# Fitting a minibinder to an ATP synthase delta/epsilon domain

A surface that mixes oily side chains with charges and exposed backbone poses a chemical problem: a binder must cover the nonpolar parts without stranding polar groups away from water. The strands and loops at this site form such a surface. They belong to an ATP synthase F1 complex delta/epsilon subunit N-terminal domain-containing protein from Candidatus Beckwithbacteria. All structures and binding outcomes here are computed, and none is measured.

Target sequence: MAEDKSKLHLIIVDPDKIIYEGDALRVFAPGKIAELALLPQHTPLYSELTAGTIKVEEVSGGNQEFKIDGGVAKIQNNELHILIGF

Starting minibinder, 94 residues: SELSALALRLLRKAKEDDDPISDDALLQLMEEFTASASDEIVKRILRRVTKSFLKRREKAKKKGKSAWRRIRIFFLHALIILDDDFEEERRRRQ

The predicted pose of the binder on its target:
């Protein structure tokens, strides 16, 4: 119960494959005006992404970065979906 | 919504069916999502999604059936994620 509220479930996909799926403490994504900081318990948000880097702070303690040319992000109920490569 | 329910049925069918949905049917569905969206930002994104589908359709025909199937599945997921109900929910409690 508390663990579900302390993490995001992140899925990053493009038309060819799943780029990343895992649990994250925090995700940064290149929003249209400024970098978005996406955390657990974020209010529902739908945002267009520009070229830049998605940065993922993993629950496991690791960090991942994904360079993108743009996309769309939707966060709701501690689930973060990012669609890229389209 | 009705469009999201249809997209979910088509997604399940595309994952399991030997006779996949036509690209014309998927394009029509994208146009219906775009027409029903109330926010201009959502409409702009749906138009972008539609343009990308048309481009990817051309490439996927060259690559073969499994690439084409993945393209349709991706774009069905995109429509479900871009459902207009999300935007109304965001606006309501601000």
């Amino acid at each position: 119960m508390a663990e579900d509220k302390s993490k995001l479930h992140l899925i990053i996909v493009d038309p060819d494959k799943i780029i990343y799926e895992g649990d994250a403490l925090r995700v940064f994504a290149p929003g249209k005006i400024a970098e978005l900081a996406l955390l657990p318990q974020h209010t529902p948000l739908y945002s267009e992404l520009t070229a830049g880097t998605i940065k993922v702070e993993e629950v496991s303690g690791g960090n991942q970065e994904f360079k993108i040319d743009g996309g769309v992000a939707k966060i709701q109920n501690n689930e973060l979906h990012i669609l890229i490569g389209f | 919504s009705e469009l999201s329910a249809l997209a979910l049925r088509l997604l399940r069918k595309a994952k399991e069916d030997d006779d996949p949905i036509s690209d014309d049917a998927l394009l029509q569905l994208m146009e219906e999502f775009t027409a029903s969206a109330s926010d201009e930002i959502v409409k702009r994104i749906l138009r972008r999604v539609t343009k990308s589908f048309l481009k990817r359709r051309e490439k996927a025909k060259k690559k073969g059936k499994s690439a084409w199937r993945r393209i349709r599945i991706f774009f069905l997921h995109a429509l479900i994620i871009l459902d207009d109900d999300f935007e109304e929910e965001r606006r309501r409690r601000q």

Each variant edits the binder and is compared with the incumbent, the best design so far.

## Helices 3 and 4 against the strands and loops

The first variant combines V49→I and F74→L, and predicted affinity falls. In the starting design, binder V49 on helix 3 rests against target F86, while binder F74 on helix 4 covers target V13, D14, P15, L83 and F86. The variant has no reliable pose, so its contacts are unknown. Leucine may be too small to span that patch, though the added bulk at 49 could also matter.

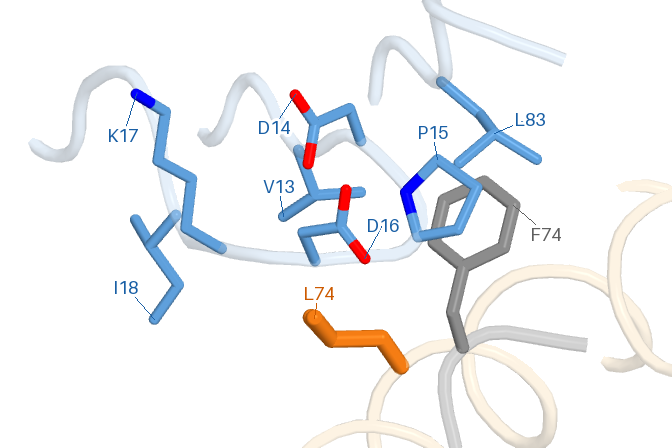
F74→L near target V13, D14, P15 and L83, with the old side chain gray, the new one orange and target residues blue. The close-ups each come from a single predicted structure, whose polar contacts are dashed; the text counts only contacts that most of the models share.

With R48→Y and I81→F, predicted affinity holds steady. Binder position 48 trades a salt bridge with target E48 for packing on target G71, V72 and F86 and a hydrogen bond to the G71 backbone. Binder F81 keeps the isoleucine's contacts with target K74, H81 and L83, adding a backbone hydrogen bond to target Y46. Gains and losses may cancel, and the starting design stays.

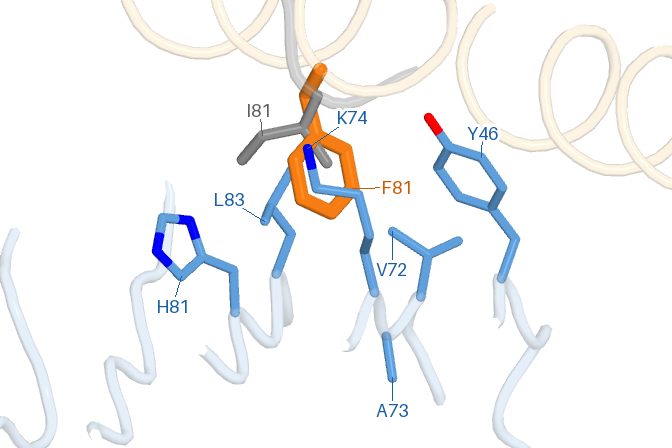
I81→F beside target Y46, K74, H81 and L83.

R48→I with E89→L also leaves predicted affinity about level. Binder I48 only grazes target E48 and F86, and binder L89 on helix 5 has no lasting contact where glutamate hydrogen-bonded to target Q76. Two polar links vanish at little cost, perhaps because water is an equally good partner for these groups. Neither edit is kept.

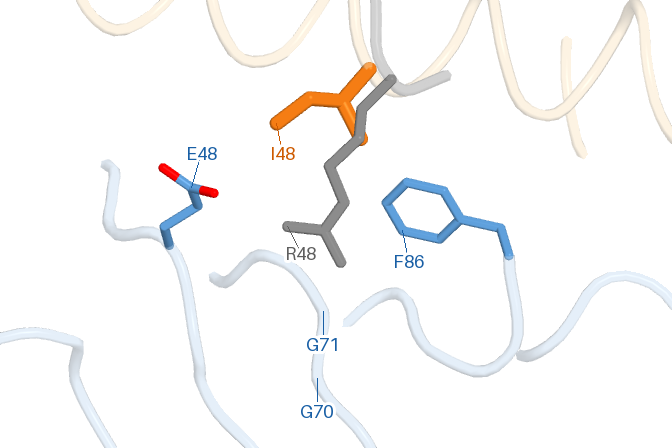
R48→I near target E48, G71 and F86.

Predicted affinity falls for F75→M with I81→Y, and no dependable pose emerges. Binder F75 has no steady target contact, but may support the fold. Since phenylalanine was tolerated at binder position 81, ring size is an unlikely culprit; tyrosine's hydroxyl may fit poorly against target K74, H81 and L83, or the methionine may be responsible.

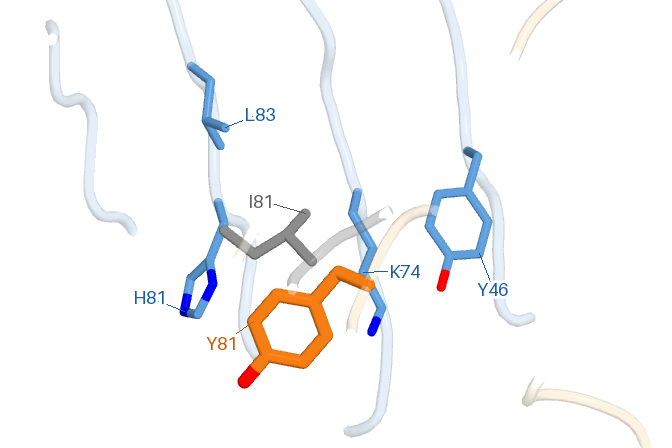
I81→Y beside target Y46, K74, H81 and L83.

Pairing R44→A with R70→K makes no clear difference to predicted affinity. Alanine removes both binder R44's salt bridge to target E48 and its close approach to the like-charged target K32, effects that may offset each other. Binder K70 loses arginine's hydrogen bond to the target D16 backbone and just brushes target P15 and D16. The incumbent is unchanged.

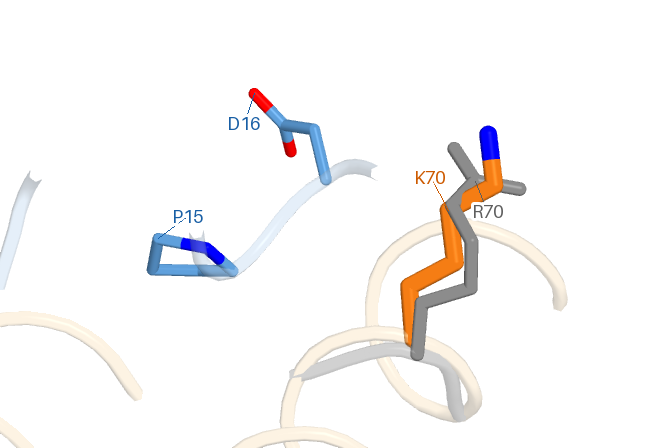
R70→K beside target P15 and D16.

For V42→K with F74→W, predicted affinity rises. Binder K42 reaches target Y46, where valine had no steady contact. Binder W74 retains all of phenylalanine's packing and adds a hydrogen bond to the target I84 backbone. Tryptophan plausibly suits this spot because its broad ring covers nonpolar surface while its NH can satisfy a carbonyl. Binder S52 also gains a hydrogen bond to the target G85 backbone. The edits' shares cannot be separated, and both enter the new incumbent.

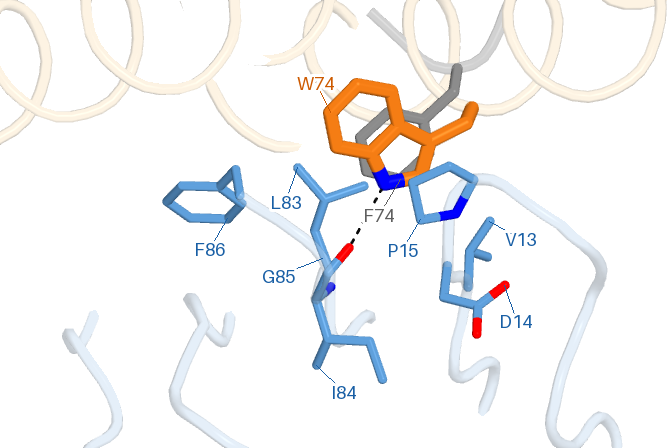
F74→W among target V13, D14, P15, L83, I84 and F86.

## Around target P15, L83 and Q76

S52→N and W74→I come next, and predicted affinity falls sharply, with no trustworthy pose. In the incumbent, binder S52 lies against target G85 and F86, residues adjoining the patch under binder W74. Isoleucine offers neither tryptophan's broad face nor its donor, and asparagine brings a larger polar group toward target F86. Either could upset the fit.

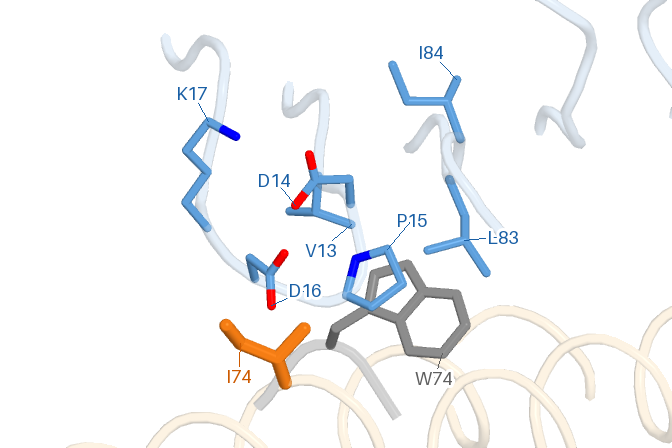
W74→I near target V13, P15, L83 and I84.

Under I81→A with D84→S, predicted affinity falls steeply and the pose is again uncertain. Binder D84, in a loop, has no steady target contact, whereas binder I81 packs against target K74, H81 and L83. Cutting it down to a methyl group probably leaves a gap, although a change in the loop cannot be excluded.

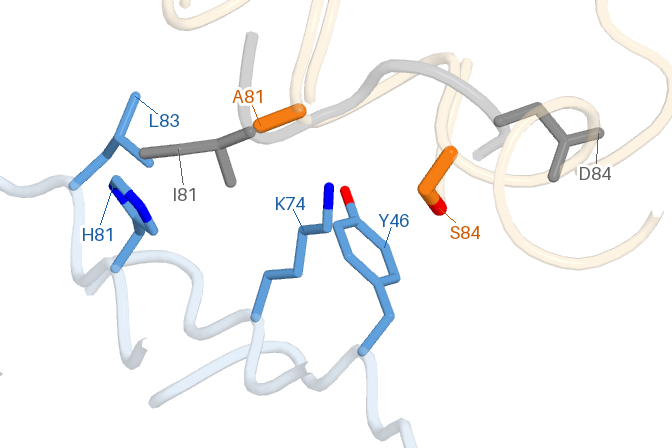
I81→A and D84→S, with target Y46, K74, H81 and L83.

Predicted affinity hardly moves when R70→K accompanies E89→D. Binder K70 still lies against target D16 but lacks the backbone hydrogen bond. Binder E89 only skims target Q76 in this incumbent, and the shorter aspartate makes no regular contact. Both interactions again look dispensable, and the edits are set aside.

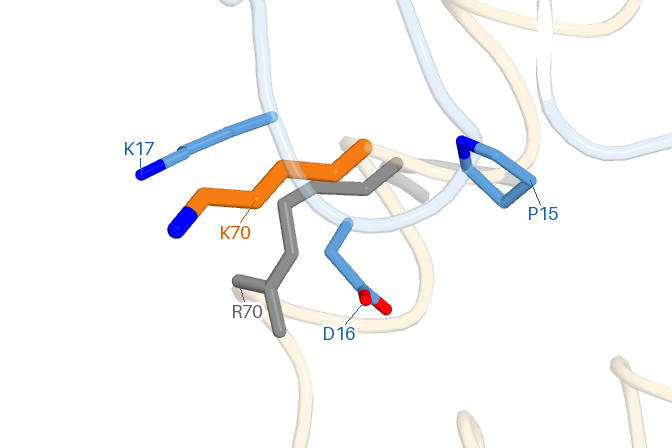
R70→K beside target P15, D16 and K17.

The combination of A78→Y and E89→K makes predicted affinity fall a long way, leaving no credible pose. Binder A78 sits directly on target L83, where tyrosine may simply have no room. Leucine and aspartate were tolerated at binder position 89, which casts suspicion on the tyrosine, but neither tested a positive charge there.

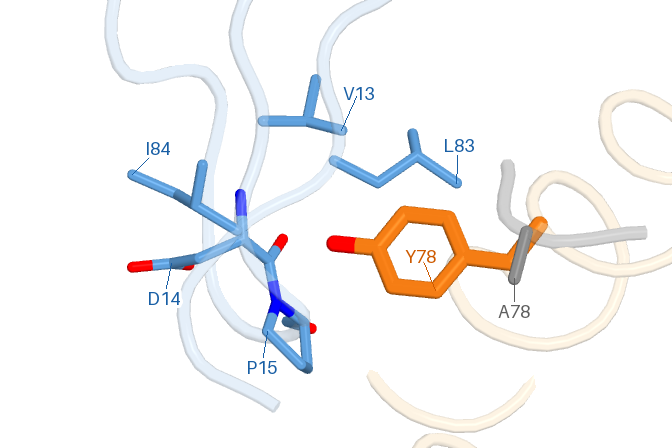
A78→Y near target V13, P15, L83 and I84.

With I71→L and W74→L, predicted affinity falls heavily and the binder shifts on the target. Binder L71 loses isoleucine's contact with target P15. Binder L74 now touches target V13, P15, D16 and K17, giving up L83, F86 and the hydrogen bond to I84. A new salt bridge from binder R56 to target D16 does not compensate. The shift suggests that the original pair helps hold helix 4 in register.

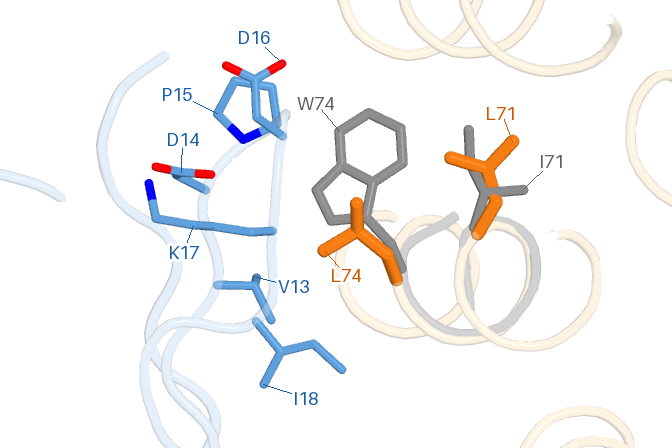
W74→L and I71→L near target V13, P15, D16 and K17, with the old binder laid onto the new pose.

## The target's C-terminus and the strands nearby

When S52→V is joined by R56→K, predicted affinity rises. Both binder positions give up hydrogen bonds to the target G85 backbone. Binder V52 keeps the packing on target F86, and binder K56 stays on target P15 while forming a salt bridge with target D16. A nonpolar neighbor for the aromatic ring and a charge partner for the aspartate are both plausible benefits. Binder I81 also gains contact with target Y46 and V72. This variant becomes the incumbent.

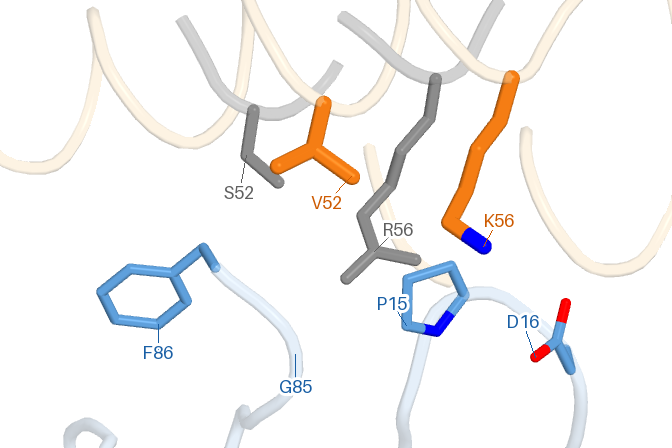
S52→V and R56→K beside target P15, D16, G85 and F86.

Q28→S with W74→F makes predicted affinity fall markedly. Binder position 28, on helix 2, has no steady target contact in either form. Binder F74 touches the same residues as tryptophan but cannot hydrogen-bond to the target I84 backbone, and binder R70 and H77 lose some packing. The ring change is the likelier cause, though serine could affect the fold.

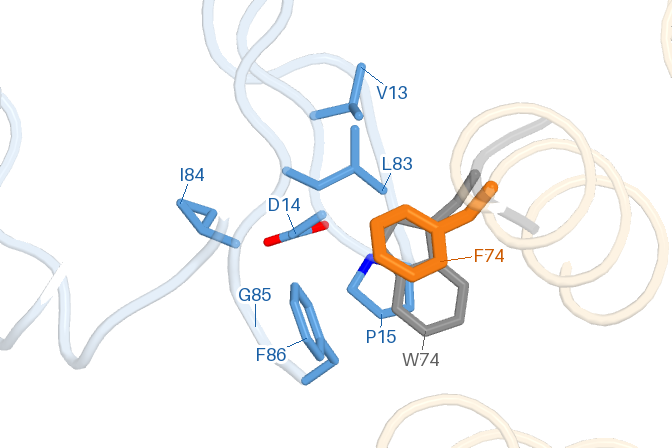
W74→F among target V13, P15, L83, I84 and F86.

Predicted affinity rises with D24→E and H77→T, and both are carried forward. Binder position 24 stays out of steady contact. Binder H77 packs on target I11, V13 and H81; threonine lets go of I11 and picks up L83. The compact, branched side chain may sit more snugly on the strands, although glutamate's greater helix propensity could help indirectly.

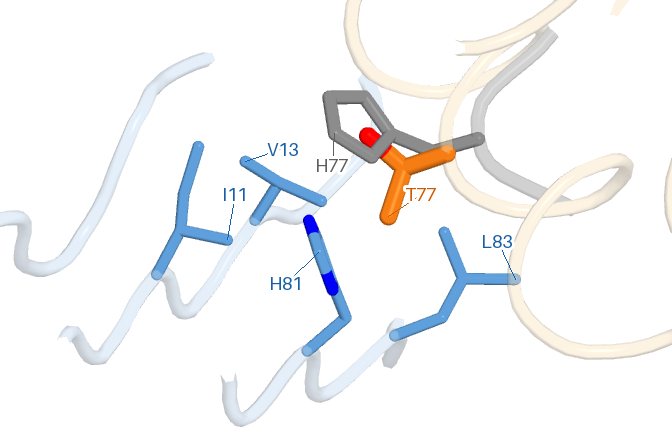
H77→T against target I11, V13, H81 and L83.

For D19→E with W74→F, predicted affinity falls. Binder position 19 lies in a loop and makes no steady contact before or after. Binder F74 lacks the hydrogen bond to target I84 and this time also loses target V13. Two declines with different noncontacting partner edits strengthen the inference that tryptophan itself matters. The incumbent keeps W74.

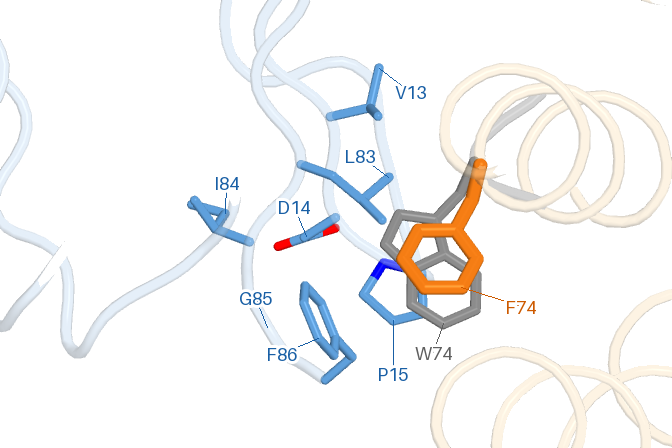
W74→F near target V13, D14, P15, L83 and I84.

## The binder's loops

With P20→D and D83→S, predicted affinity rises, and both edits are kept. Binder position 20 has no lasting target contact either way. Binder D83 merely grazes target K74, whereas serine hydrogen-bonds to it. A well-placed neutral group may serve better than an opposite charge that never quite engages, though the contacts cannot reveal what replacing the proline contributes.

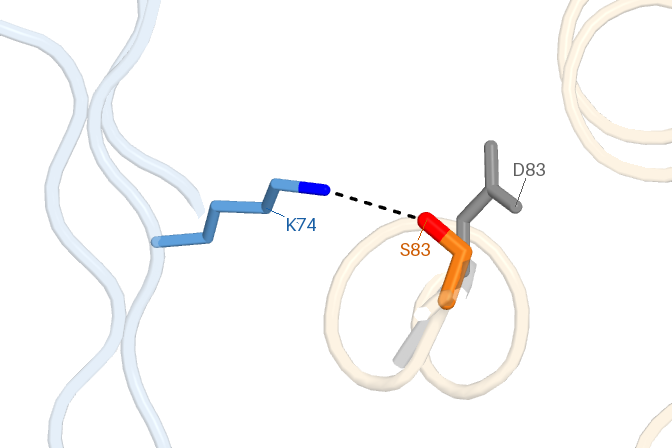
D83→S beside target K74.

## The assembled interface

That variant is the overall best, carrying P20→D, D24→E, V42→K, S52→V, R56→K, F74→W, H77→T and D83→S. Its predicted affinity is far above that of the start, and its interface is modelled with confidence.

Final sequence: SELSALALRLLRKAKEDDDDISDEALLQLMEEFTASASDEIKKRILRRVTKVFLKKREKAKKKGKSAWRRIRIWFLTALIILSDDFEEERRRRQ

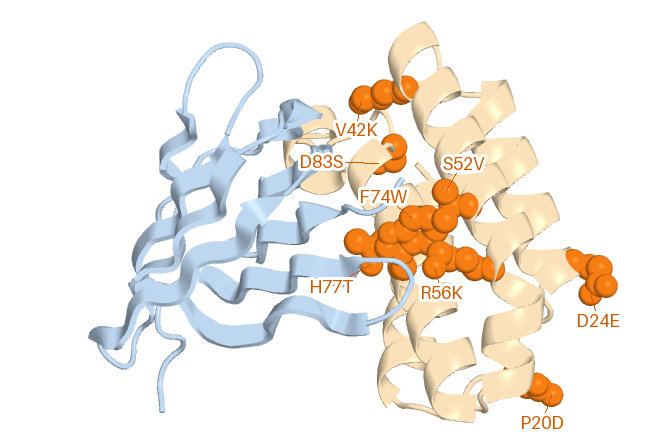
The whole final complex, with the target pale blue, the binder pale orange and side chains that differ from the start as orange spheres.

## What this target asks of a binder

The predictions favor two anchors on helix 4. Binder position 74 does best as tryptophan, covering target V13, D14, P15, L83 and F86 and hydrogen-bonding to the I84 backbone. Binder position 81 appears to need a substantial nonpolar side chain against target K74, H81 and L83, with isoleucine retained and phenylalanine tolerated. Between them, the favored design has compact residues, binder T77 and A78, over target L83.

On helix 3, binder I45, V49 and V52 surround target F86, while binder K56 pairs with target D16 and binder K42 lies on target Y46. Further along the binder, S83 hydrogen-bonds to target K74, and the binder's own F86 packs on target P44, L45, Y46, K74 and Q76. The original polar side-chain contacts at binder positions 44, 48, 70 and 89 seem more negotiable.

The predictions argue most consistently against leucine, isoleucine or phenylalanine at binder position 74. With less certainty, since each came with another edit, they also discourage alanine or tyrosine at binder position 81, a bulky residue at 78 and asparagine at 52.